# Tuning a minibinder against phosphoglycolate phosphatase

The starting design was a 79-residue helical minibinder set against phosphoglycolate phosphatase from Tissierellia. All structures and binding effects here came from computation rather than experiment.

Target sequence: MKKYKNLIFDCDGTLLDSNEATVGAFDAFARLMINRGLTEKETDDIFHASSEQSVINLGIPTTTANMLKLQELFDANSGSIKFFDGVEDVLAILKDKNINMGVATNRSEGETLIAMNANGIGKYIDKFTCRDYGENPKPSGDMLKYYLKKHNLKKDETLMLGNAIADHLAAIDAGIDYAYCMWGTKLKHDAEAIEIEKPEEILNLV

Starting binder: MVELTPEEIKILRRAAVFERKYRKQFKKPNYESIEGLEEFLDEVDEAIETSEEAEDFEELRKGLKLLIKIRKRARRRRR

Modelled complex:
Amino acid sequence: MKKYKNLIFDCDGTLLDSNEATVGAFDAFARLMINRGLTEKETDDIFHASSEQSVINLGIPTTTANMLKLQELFDANSGSIKFFDGVEDVLAILKDKNINMGVATNRSEGETLIAMNANGIGKYIDKFTCRDYGENPKPSGDMLKYYLKKHNLKKDETLMLGNAIADHLAAIDAGIDYAYCMWGTKLKHDAEAIEIEKPEEILNLV
Amino acid sequence: MVELTPEEIKILRRAAVFERKYRKQFKKPNYESIEGLEEFLDEVDEAIETSEEAEDFEELRKGLKLLIKIRKRARRRRR
């Protein structure tokens, strides 16, 4: 079994179970702005669109005031964002083993710093790359290429762990291996990826 | 990892709204260096002077200043 020295994790949907907070923020926003909660379809659509597009889909103008209000509601719900079950325990073990760990996320740098600080990722992982590094966000490999160069990491010792097609494509573009983390989704989709069902299986890869 | 105060978090969250809204309006910033962020800050400062959207750009400005401050704190800690 191949062993890796460097692990790069996607944030939302891989480390952090952010879905409940996201839905809660948009539901509160809908109740405030259009006097009803989200429909089931609108709830599902949030995860396939940008925040701005989701606001448009609700029929709400994307004025500065409206977008700031949505952000305030997200802030109010962000305290409920937790690691997926088992993830924090694995990160603690990996840290004790001195495994090189980083985050690669399509969040902006500011949003990434918040996740690292407020949601507890920074207790275990102090390195990151994000959409602001390189020309294009995932599925482009730009942020991963930047991260590898910045930290002088060998591609053949480095693994990207994620839960979305964009993570896999970014890893391919950067020339590193990819592990599909299934604990945040039930979809099986890629025969060319390492598939891991539970966070503790990461320990077999280091 | 640099610790963030609640006020710093609020500034970054508000700035993120405007970073997303106006990202295409500015040259692609070089977030890789303090100097790159300072160049972006200069561009935002100019936009504040010339735009009807100055309040939005003030929020982005606050976020950029904070990112630069955080970077300078992190550099000093490594020394």
């Amino acid at each position: 079994m191949k062993k890796y020295k460097n692990l790069i994790f996607d944030c939302d949907g891989t480390l952090l179970d952010s879905n409940e907070a996201t839905v809660g923020a948009f539901d509160a926003f809908a109740r405030l702005m259009i006097n009803r909660g989200l429909t089931e379809k609108e709830t599902d659509d949030i995860f396939h669109a940008s925040s701005e597009q989701s606001v448009i889909n609700l029929g709400i103008p994307t004025t500065t005031a409206n977008m700031l209000k949505l952000q305030e509601l997200f802030d109010a719900n962000s305290g409920s964002i937790k690691f997926f079950d088992g993830v924090e325990d694995v990160l603690a073990i990996l840290k004790d083993k001195n495994i090189n760990m980083g985050v690669a996320t399509n969040r902006s740098e500011g949003e990434t710093l918040i996740a690292m600080n407020a949601n507890g990722i920074g207790k275990y992982i102090d390195k990151f790359t994000c959409r602001d590094y390189g020309e294009n966000p995932k599925p482009s490999g730009d942020m991963l290429k930047y991260y590898l160069k910045k930290h002088n990491l060998k591609k053949d010792e480095t693994l990207m762990l994620g839960n979305a097609i964009a993570d896999h494509l970014a890893a391919i573009d950067a020339g590193i291996d990819y592990a599909y983390c299934m604990w945040g989704t039930k979809l099986k989709h890629d025969a060319e990826a390492i598939e891991i069902e539970k966070p503790e299986e990461i320990l077999n890869l280091v | 990892m640099v610790e963030l105060t609640p006020e710093e978090i609020k500034i970054l969250r508000r700035a993120a709204v405007f970073e997303r809204k106006y990202r295409k309006q500015f040259k692609k910033p070089n977030y890789e260096s303090i100097e790159g962020l300072e160049e972006f800050l200069d561009e935002v400062d100019e936009a504040i002077e010339t735009s009807e959207e100055a309040e939005d750009f003030e929020e982005l400005r606050k976020g950029l200043k904070l990112l630069i401050k955080i970077r300078k704190r992190a550099r000093r800690r490594r020394r």

The binder's first helix supplied much of the interface. Its I9 and L12 lay on a patch formed by target G110, L113 and I114, while its V17 and F18 covered the area around target T64, M67 and L68. The loop carrying binder K28, Y31 and E32 met target residues 132 to 135 and Y146. From helix 3, binder L67 and R71 reached target E109.

Each mutant was built on, and compared with, the best design so far, called the template.

## L4I/E32R

Binder L4, in the N-terminal loop, touched target L113 and N117 and hydrogen-bonded to the latter through its backbone. Binder E32 rested on target Y146. Together, the mutations were predicted to be deleterious, and the template was kept. The mutant could not be placed reliably on the target, leaving it unclear whether the reshaped side chain or the reversed charge was responsible.

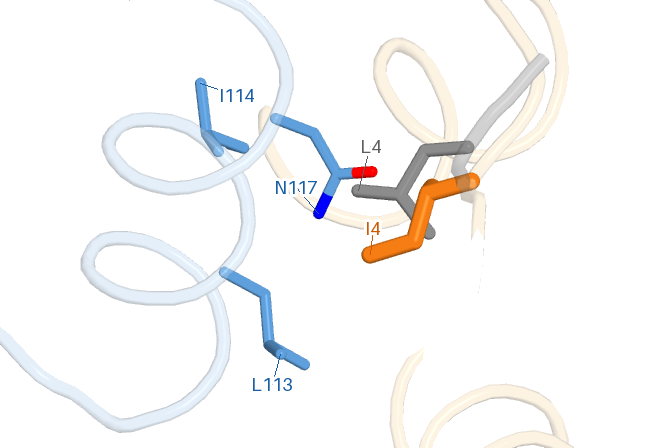
L4I beside target L113, I114 and N117, with the old side chain in gray, the new one in orange and target residues in blue. Only one of the repeated predictions is pictured each time, with dashes for its possible hydrogen bonds; only those that persist from model to model count as bonds in the text.

## R13E/L67I

On helix 1, R13 formed a salt bridge with target D75 and lay against target Q71 and I114, while binder L67 touched target E109. This pair was predicted to be neutral and was not adopted. Of the arginine's partners, E13 retained only I114, and I67 still met E109. The salt bridge therefore seemed dispensable, at least alongside L67I.

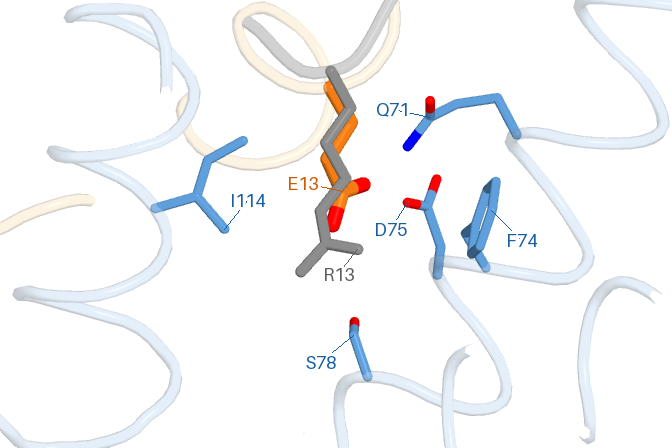
R13E with target Q71, D75 and I114.

## E3N/L12I/K28L

Binder E3 only grazed target N117, whereas L12 sat on target G110, L113 and I114. Binder K28 hydrogen-bonded to the backbone of target G134 and touched E135. The combination was predicted to be strongly deleterious. No dependable binding arrangement emerged, and the damage could not be assigned to any one mutation.

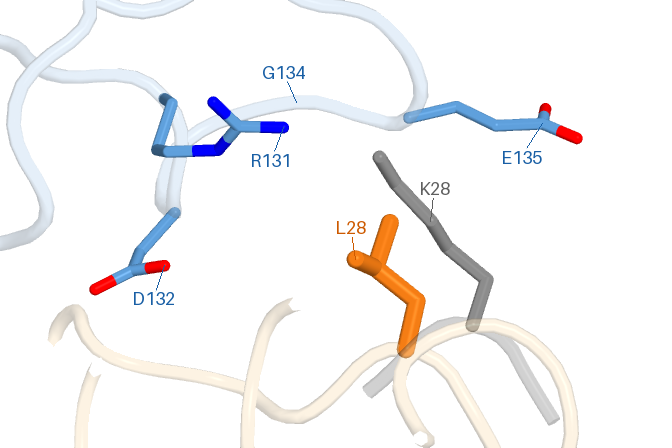
K28L with target R131, D132, G134 and E135.

## R71Y

From helix 3, R71 made a salt bridge with target E109 and a hydrogen bond to target Y133. Tyrosine here was predicted to be strongly deleterious, and the binder's position became uncertain. A rigid, uncharged ring probably could not replace a flexible, positive side chain next to the glutamate.

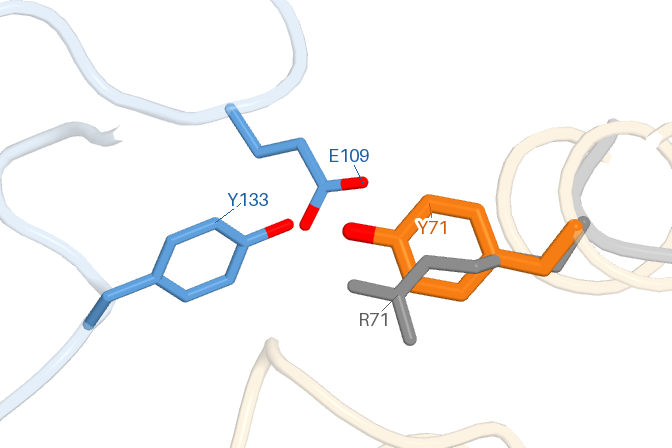
R71Y laid onto the template's pose, near target E109 and Y133.

## R13H/R71N

This mutant replaced the binder arginines that paired with target D75 and E109, respectively. The predicted effect was strongly deleterious, with no reliable complex to inspect. Histidine and asparagine are shorter and largely uncharged, so both salt bridges were probably lost. That fitted the R71Y result, although R13H may also have contributed.

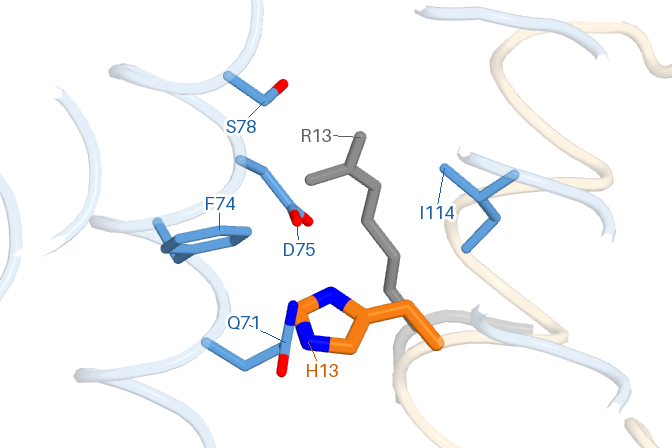
R13H laid onto the template's pose, near target Q71, D75 and I114.

## L12V

Binder L12, which covered target G110, L113 and I114, was shortened to valine. This single mutation was predicted to be strongly deleterious and left no well-defined complex. Glycine exposes a shallow hollow on a helix, and leucine may have had the reach to fill it. Valine and the earlier isoleucine both branch close to the backbone, which could have spoiled that fit and also suits a helix less well.

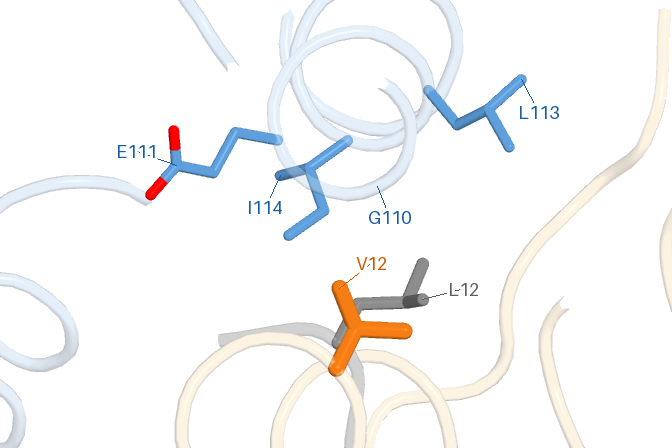
L12V with target G110, E111, L113 and I114.

## R13Q

Binder R13, the salt-bridge partner of target D75, was now changed alone. Glutamine was predicted to be deleterious, so the starting design remained the template. Q13 still touched target Q71, D75 and I114, with a hydrogen bond replacing the salt bridge. Losing the charge pair may have cost something, but that cannot be the whole explanation, since R13E/L67I had lost it without a net penalty.

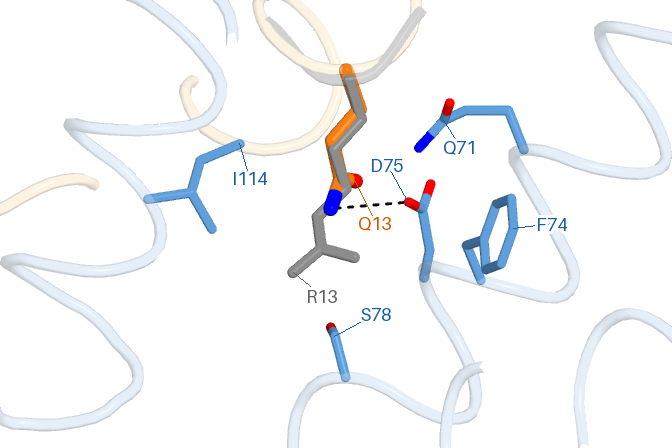
R13Q with target Q71, D75 and I114.

## E19Q

On helix 1, E19 held its negative charge close to that of target D132. Swapping it for glutamine was predicted to be strongly beneficial, and this mutant became the template. Q19 hydrogen-bonded to D132, although binder V17 lost contact with target M67. Glutamine has nearly the shape of glutamate but carries a neutral amide that can donate hydrogen bonds, so it probably turned a repulsion into an attraction.

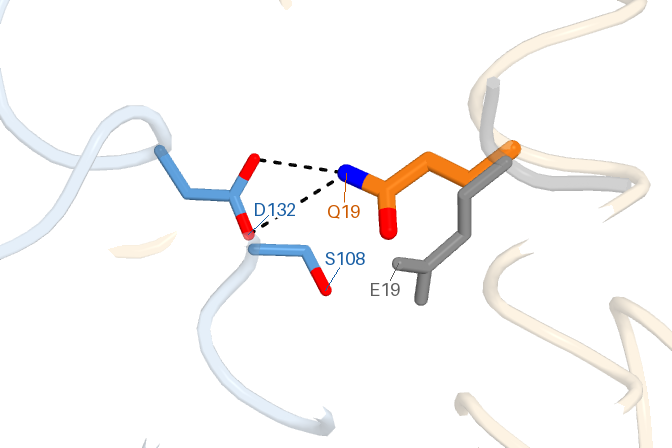
E19Q with target S108 and D132.

## Q19E/Y31F/E32S

In the new template, binder Q19 bonded to target D132, Y31 lay on target D132 and Y133, and E32 touched target Y146. Changing all three was predicted to be strongly deleterious. F31 and S32 kept those packing partners, but E19 again faced a like charge, and binder K28 lost its bond to target G134. The restored repulsion was a likely cause, though the loop mutations could have added to it.

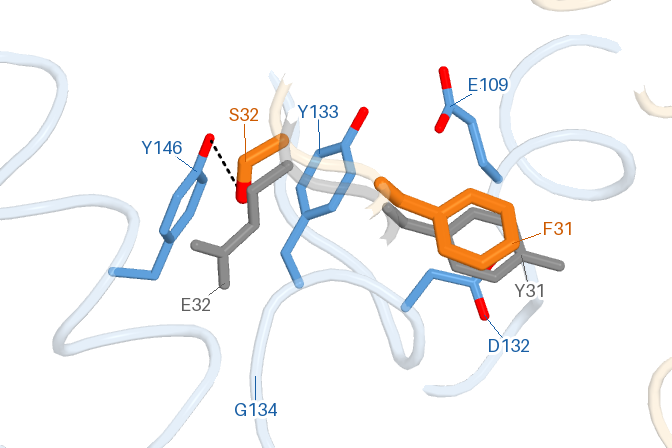
Y31F/E32S with target D132, Y133, G134 and Y146.

## M1S/R13T/Y31G

Binder M1 rested on target M116, G122 and D126, R13 paired with target D75, and Y31 covered target D132 and Y133. The triple mutation was predicted to be strongly deleterious. S1 and G31 hardly reached the target, while T13 hydrogen-bonded to D75. Both T13 and binder L12 were out of contact with target I114. Thinner packing at several sites probably outweighed a new salt bridge between binder E32 and target K150.

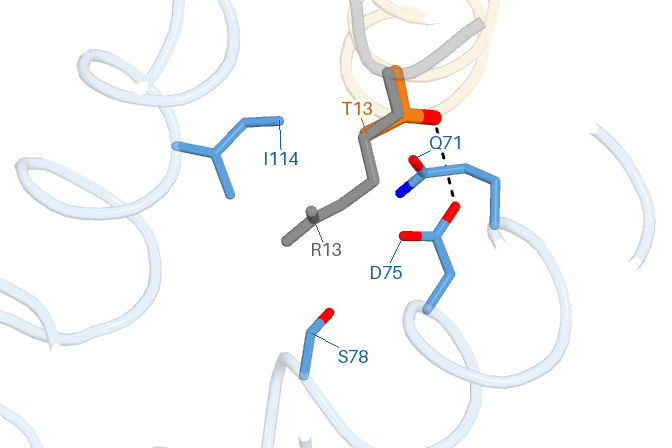
R13T with target Q71, D75, S78 and I114.

## L4A/Y31H/R71M

Here binder L4 touched target L113, I114 and N117, Y31 lay on target D132 and Y133, and R71 paired with target E109. The prediction for this set was strongly deleterious, and the binder found no convincing placement. Removing the charge at position 71 was again a suspect, but the other mutations prevented a firm attribution.

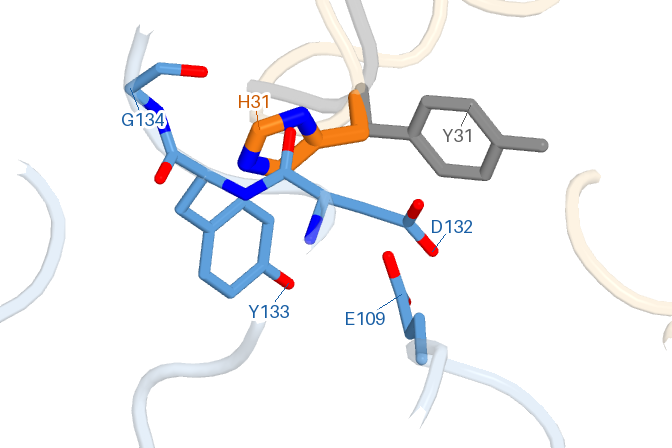
Y31H laid onto the template's pose, near target E109, D132 and Y133.

## L4Q/R13L

Binder L4, against target L113, I114 and N117, became polar, while R13, beside target D75, became hydrophobic. The exchange was predicted to be strongly deleterious, leaving the E19Q design as the template. With no trustworthy complex, the reason stayed speculative: an amide may have suited the greasy patch poorly, and leucine offered no polar partner for the aspartate.

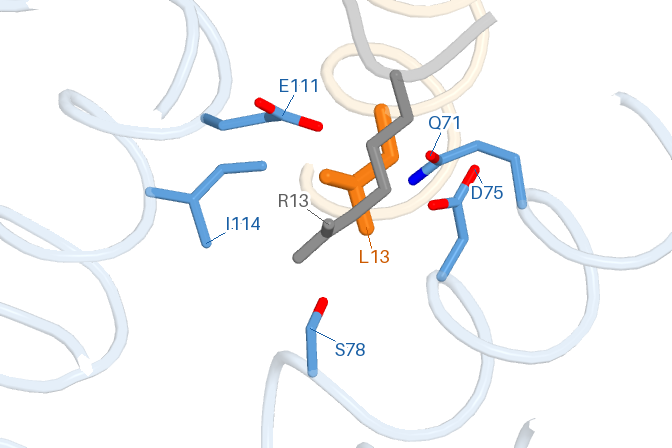
R13L with target Q71, D75, E111 and I114.

## R13A/G63Y

Binder R13 spanned target Q71, D75 and I114, whereas G63 on helix 3 had no consistent contact. This pair was predicted to be beneficial, and both mutations joined the template. A13 touched only Q71, but Y63 lay against target G110 and hydrogen-bonded to its backbone. Binder L12 and V17 picked up target L113 and M67, respectively, while binder L4 and Q19 lost their hydrogen bonds to the target.

The tyrosine plausibly exploited the exposed backbone at G110, and replacing a glycine may also have steadied helix 3. Neither mutation was tested alone, so their shares of the gain were unknown.

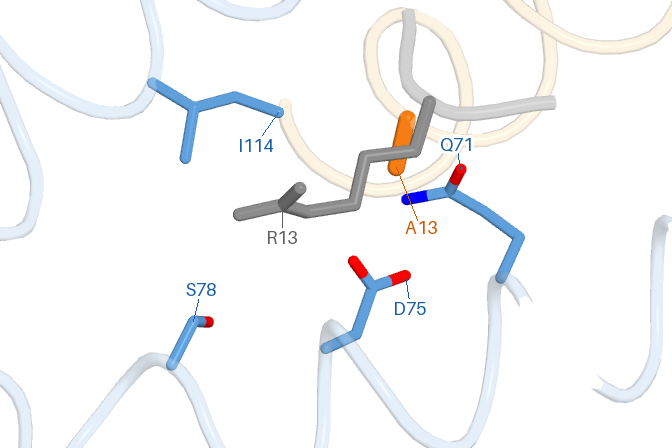
R13A with target Q71, D75, S78 and I114.

## Y31S

The ring of binder Y31 rested on target D132 and Y133. Trimming it to serine was predicted to be deleterious, and the tyrosine stayed. S31 merely brushed Y133, and packing was also lost at binder L4 and Y63. New hydrogen bonds from binder N30 to the target D132 backbone and from binder E32 to target Y146 apparently could not make up for the missing aromatic surface.

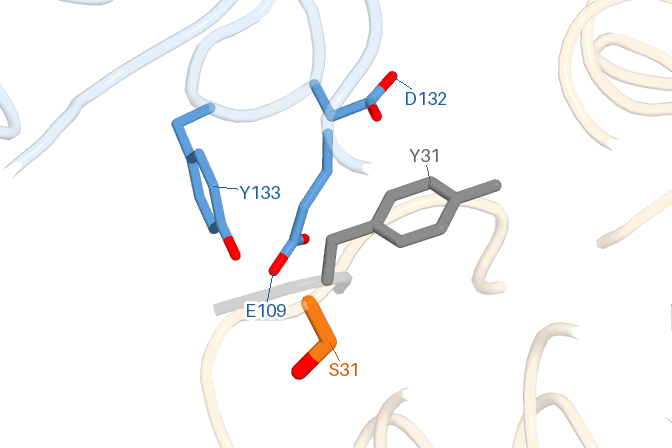
Y31S with target E109, D132 and Y133.

## A16S/E32D/R71K

On helix 1, A16 touched target E111. Binder E32 lay on target Y133 and Y146 and bonded to the G134 backbone, while binder R71 engaged target E109 and Y133. These mutations were predicted to be beneficial together, and all were carried forward.

S16 added a hydrogen bond to target Q71. The shorter D32 hydrogen-bonded to Y133 and Y146 and formed a salt bridge with target K150. K71 preserved the arginine's interactions, and binder Q19 regained its bond to target D132. The gain probably came from better-placed polar groups, though no single mutation could be credited.

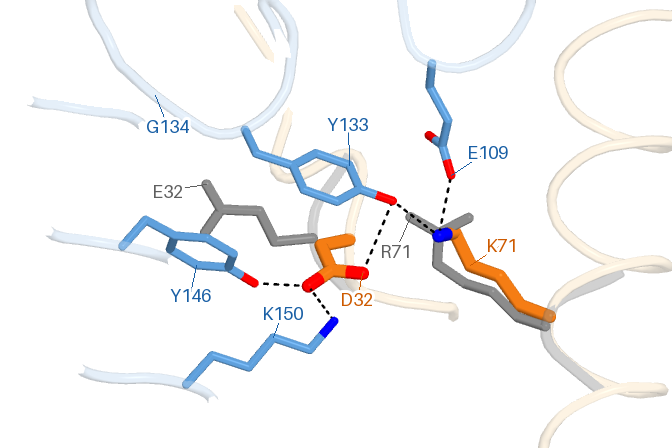
E32D/R71K with target E109, Y133, Y146 and K150.

## L67R

Binder L67 leaned on target E109 from helix 3. Arginine in its place was predicted to be strongly deleterious and was not kept. R67 did form a salt bridge with E109 and touched target L113. However, binder Q19 and D32 lost their bonds to target D132 and Y133, respectively, and binder R23 came close to the like-charged target R131. Since binder K71 already paired with E109, another positive side chain may have disturbed more than it added.

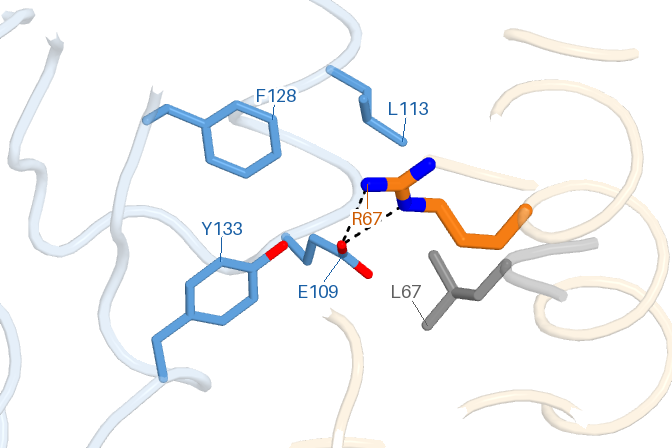
L67R with target E109, L113, F128 and Y133.

## I9V

Near the start of helix 1, I9 touched target I114. Valine was predicted to be neutral, and the template was unchanged. V9 still reached I114, although binder L4 slipped off target L113. The extra carbon of isoleucine seemed to matter little here.

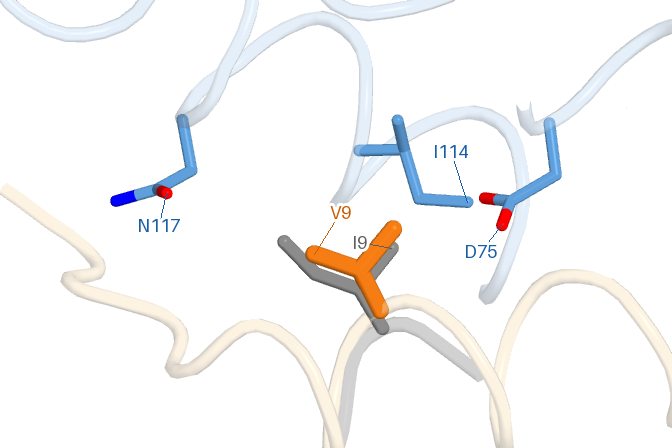
I9V with target D75, I114 and N117.

## The resulting design: R13A/A16S/E19Q/E32D/G63Y/R71K

The best design was the template produced by A16S/E32D/R71K, which also carried E19Q and R13A/G63Y. Relative to the start, these mutations were predicted to be strongly beneficial, and the interface was modelled with confidence.

Final binder: MVELTPEEIKILARASVFQRKYRKQFKKPNYDSIEGLEEFLDEVDEAIETSEEAEDFEELRKYLKLLIKIKKRARRRRR

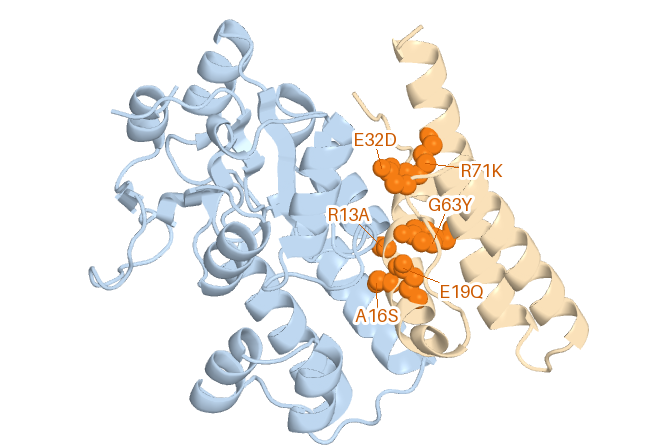
The whole final complex, with the target in pale blue, the binder in pale orange and side chains that differ from the start as orange spheres.

## What this target wants from a binder

The predictions favored hydrophobic cover over target G110, L113 and I114. Leucine at binder position 12 was the clearest preference, while position 9 accepted isoleucine or valine. Every mutant that replaced binder L4 fared worse, though always with other changes. Tyrosine at binder 63, introduced with alanine at 13, extended the cover over G110. Binder V17, F18, R20 and K21 also lined the interface but were never varied.

Around the target's acidic residues, the predictions favored a neutral amide at binder 19, facing D132, and lysine or arginine at binder 71, facing E109. In the binder's loop, they favored tyrosine at 31 against target D132 and Y133. Aspartate at 32, reaching target Y133, Y146 and K150, did well in combination with serine at 16 and lysine at 71.

The binder changes they disfavored were a negative charge at 19, valine at 12, a small residue at 31, an uncharged one at 71, glutamine at 13 and arginine at 67. Salt bridges alone were a poor guide to predicted binding: the design improved in a step that gave up the one to target D75, and worsened sharply in a step that added one to target E109.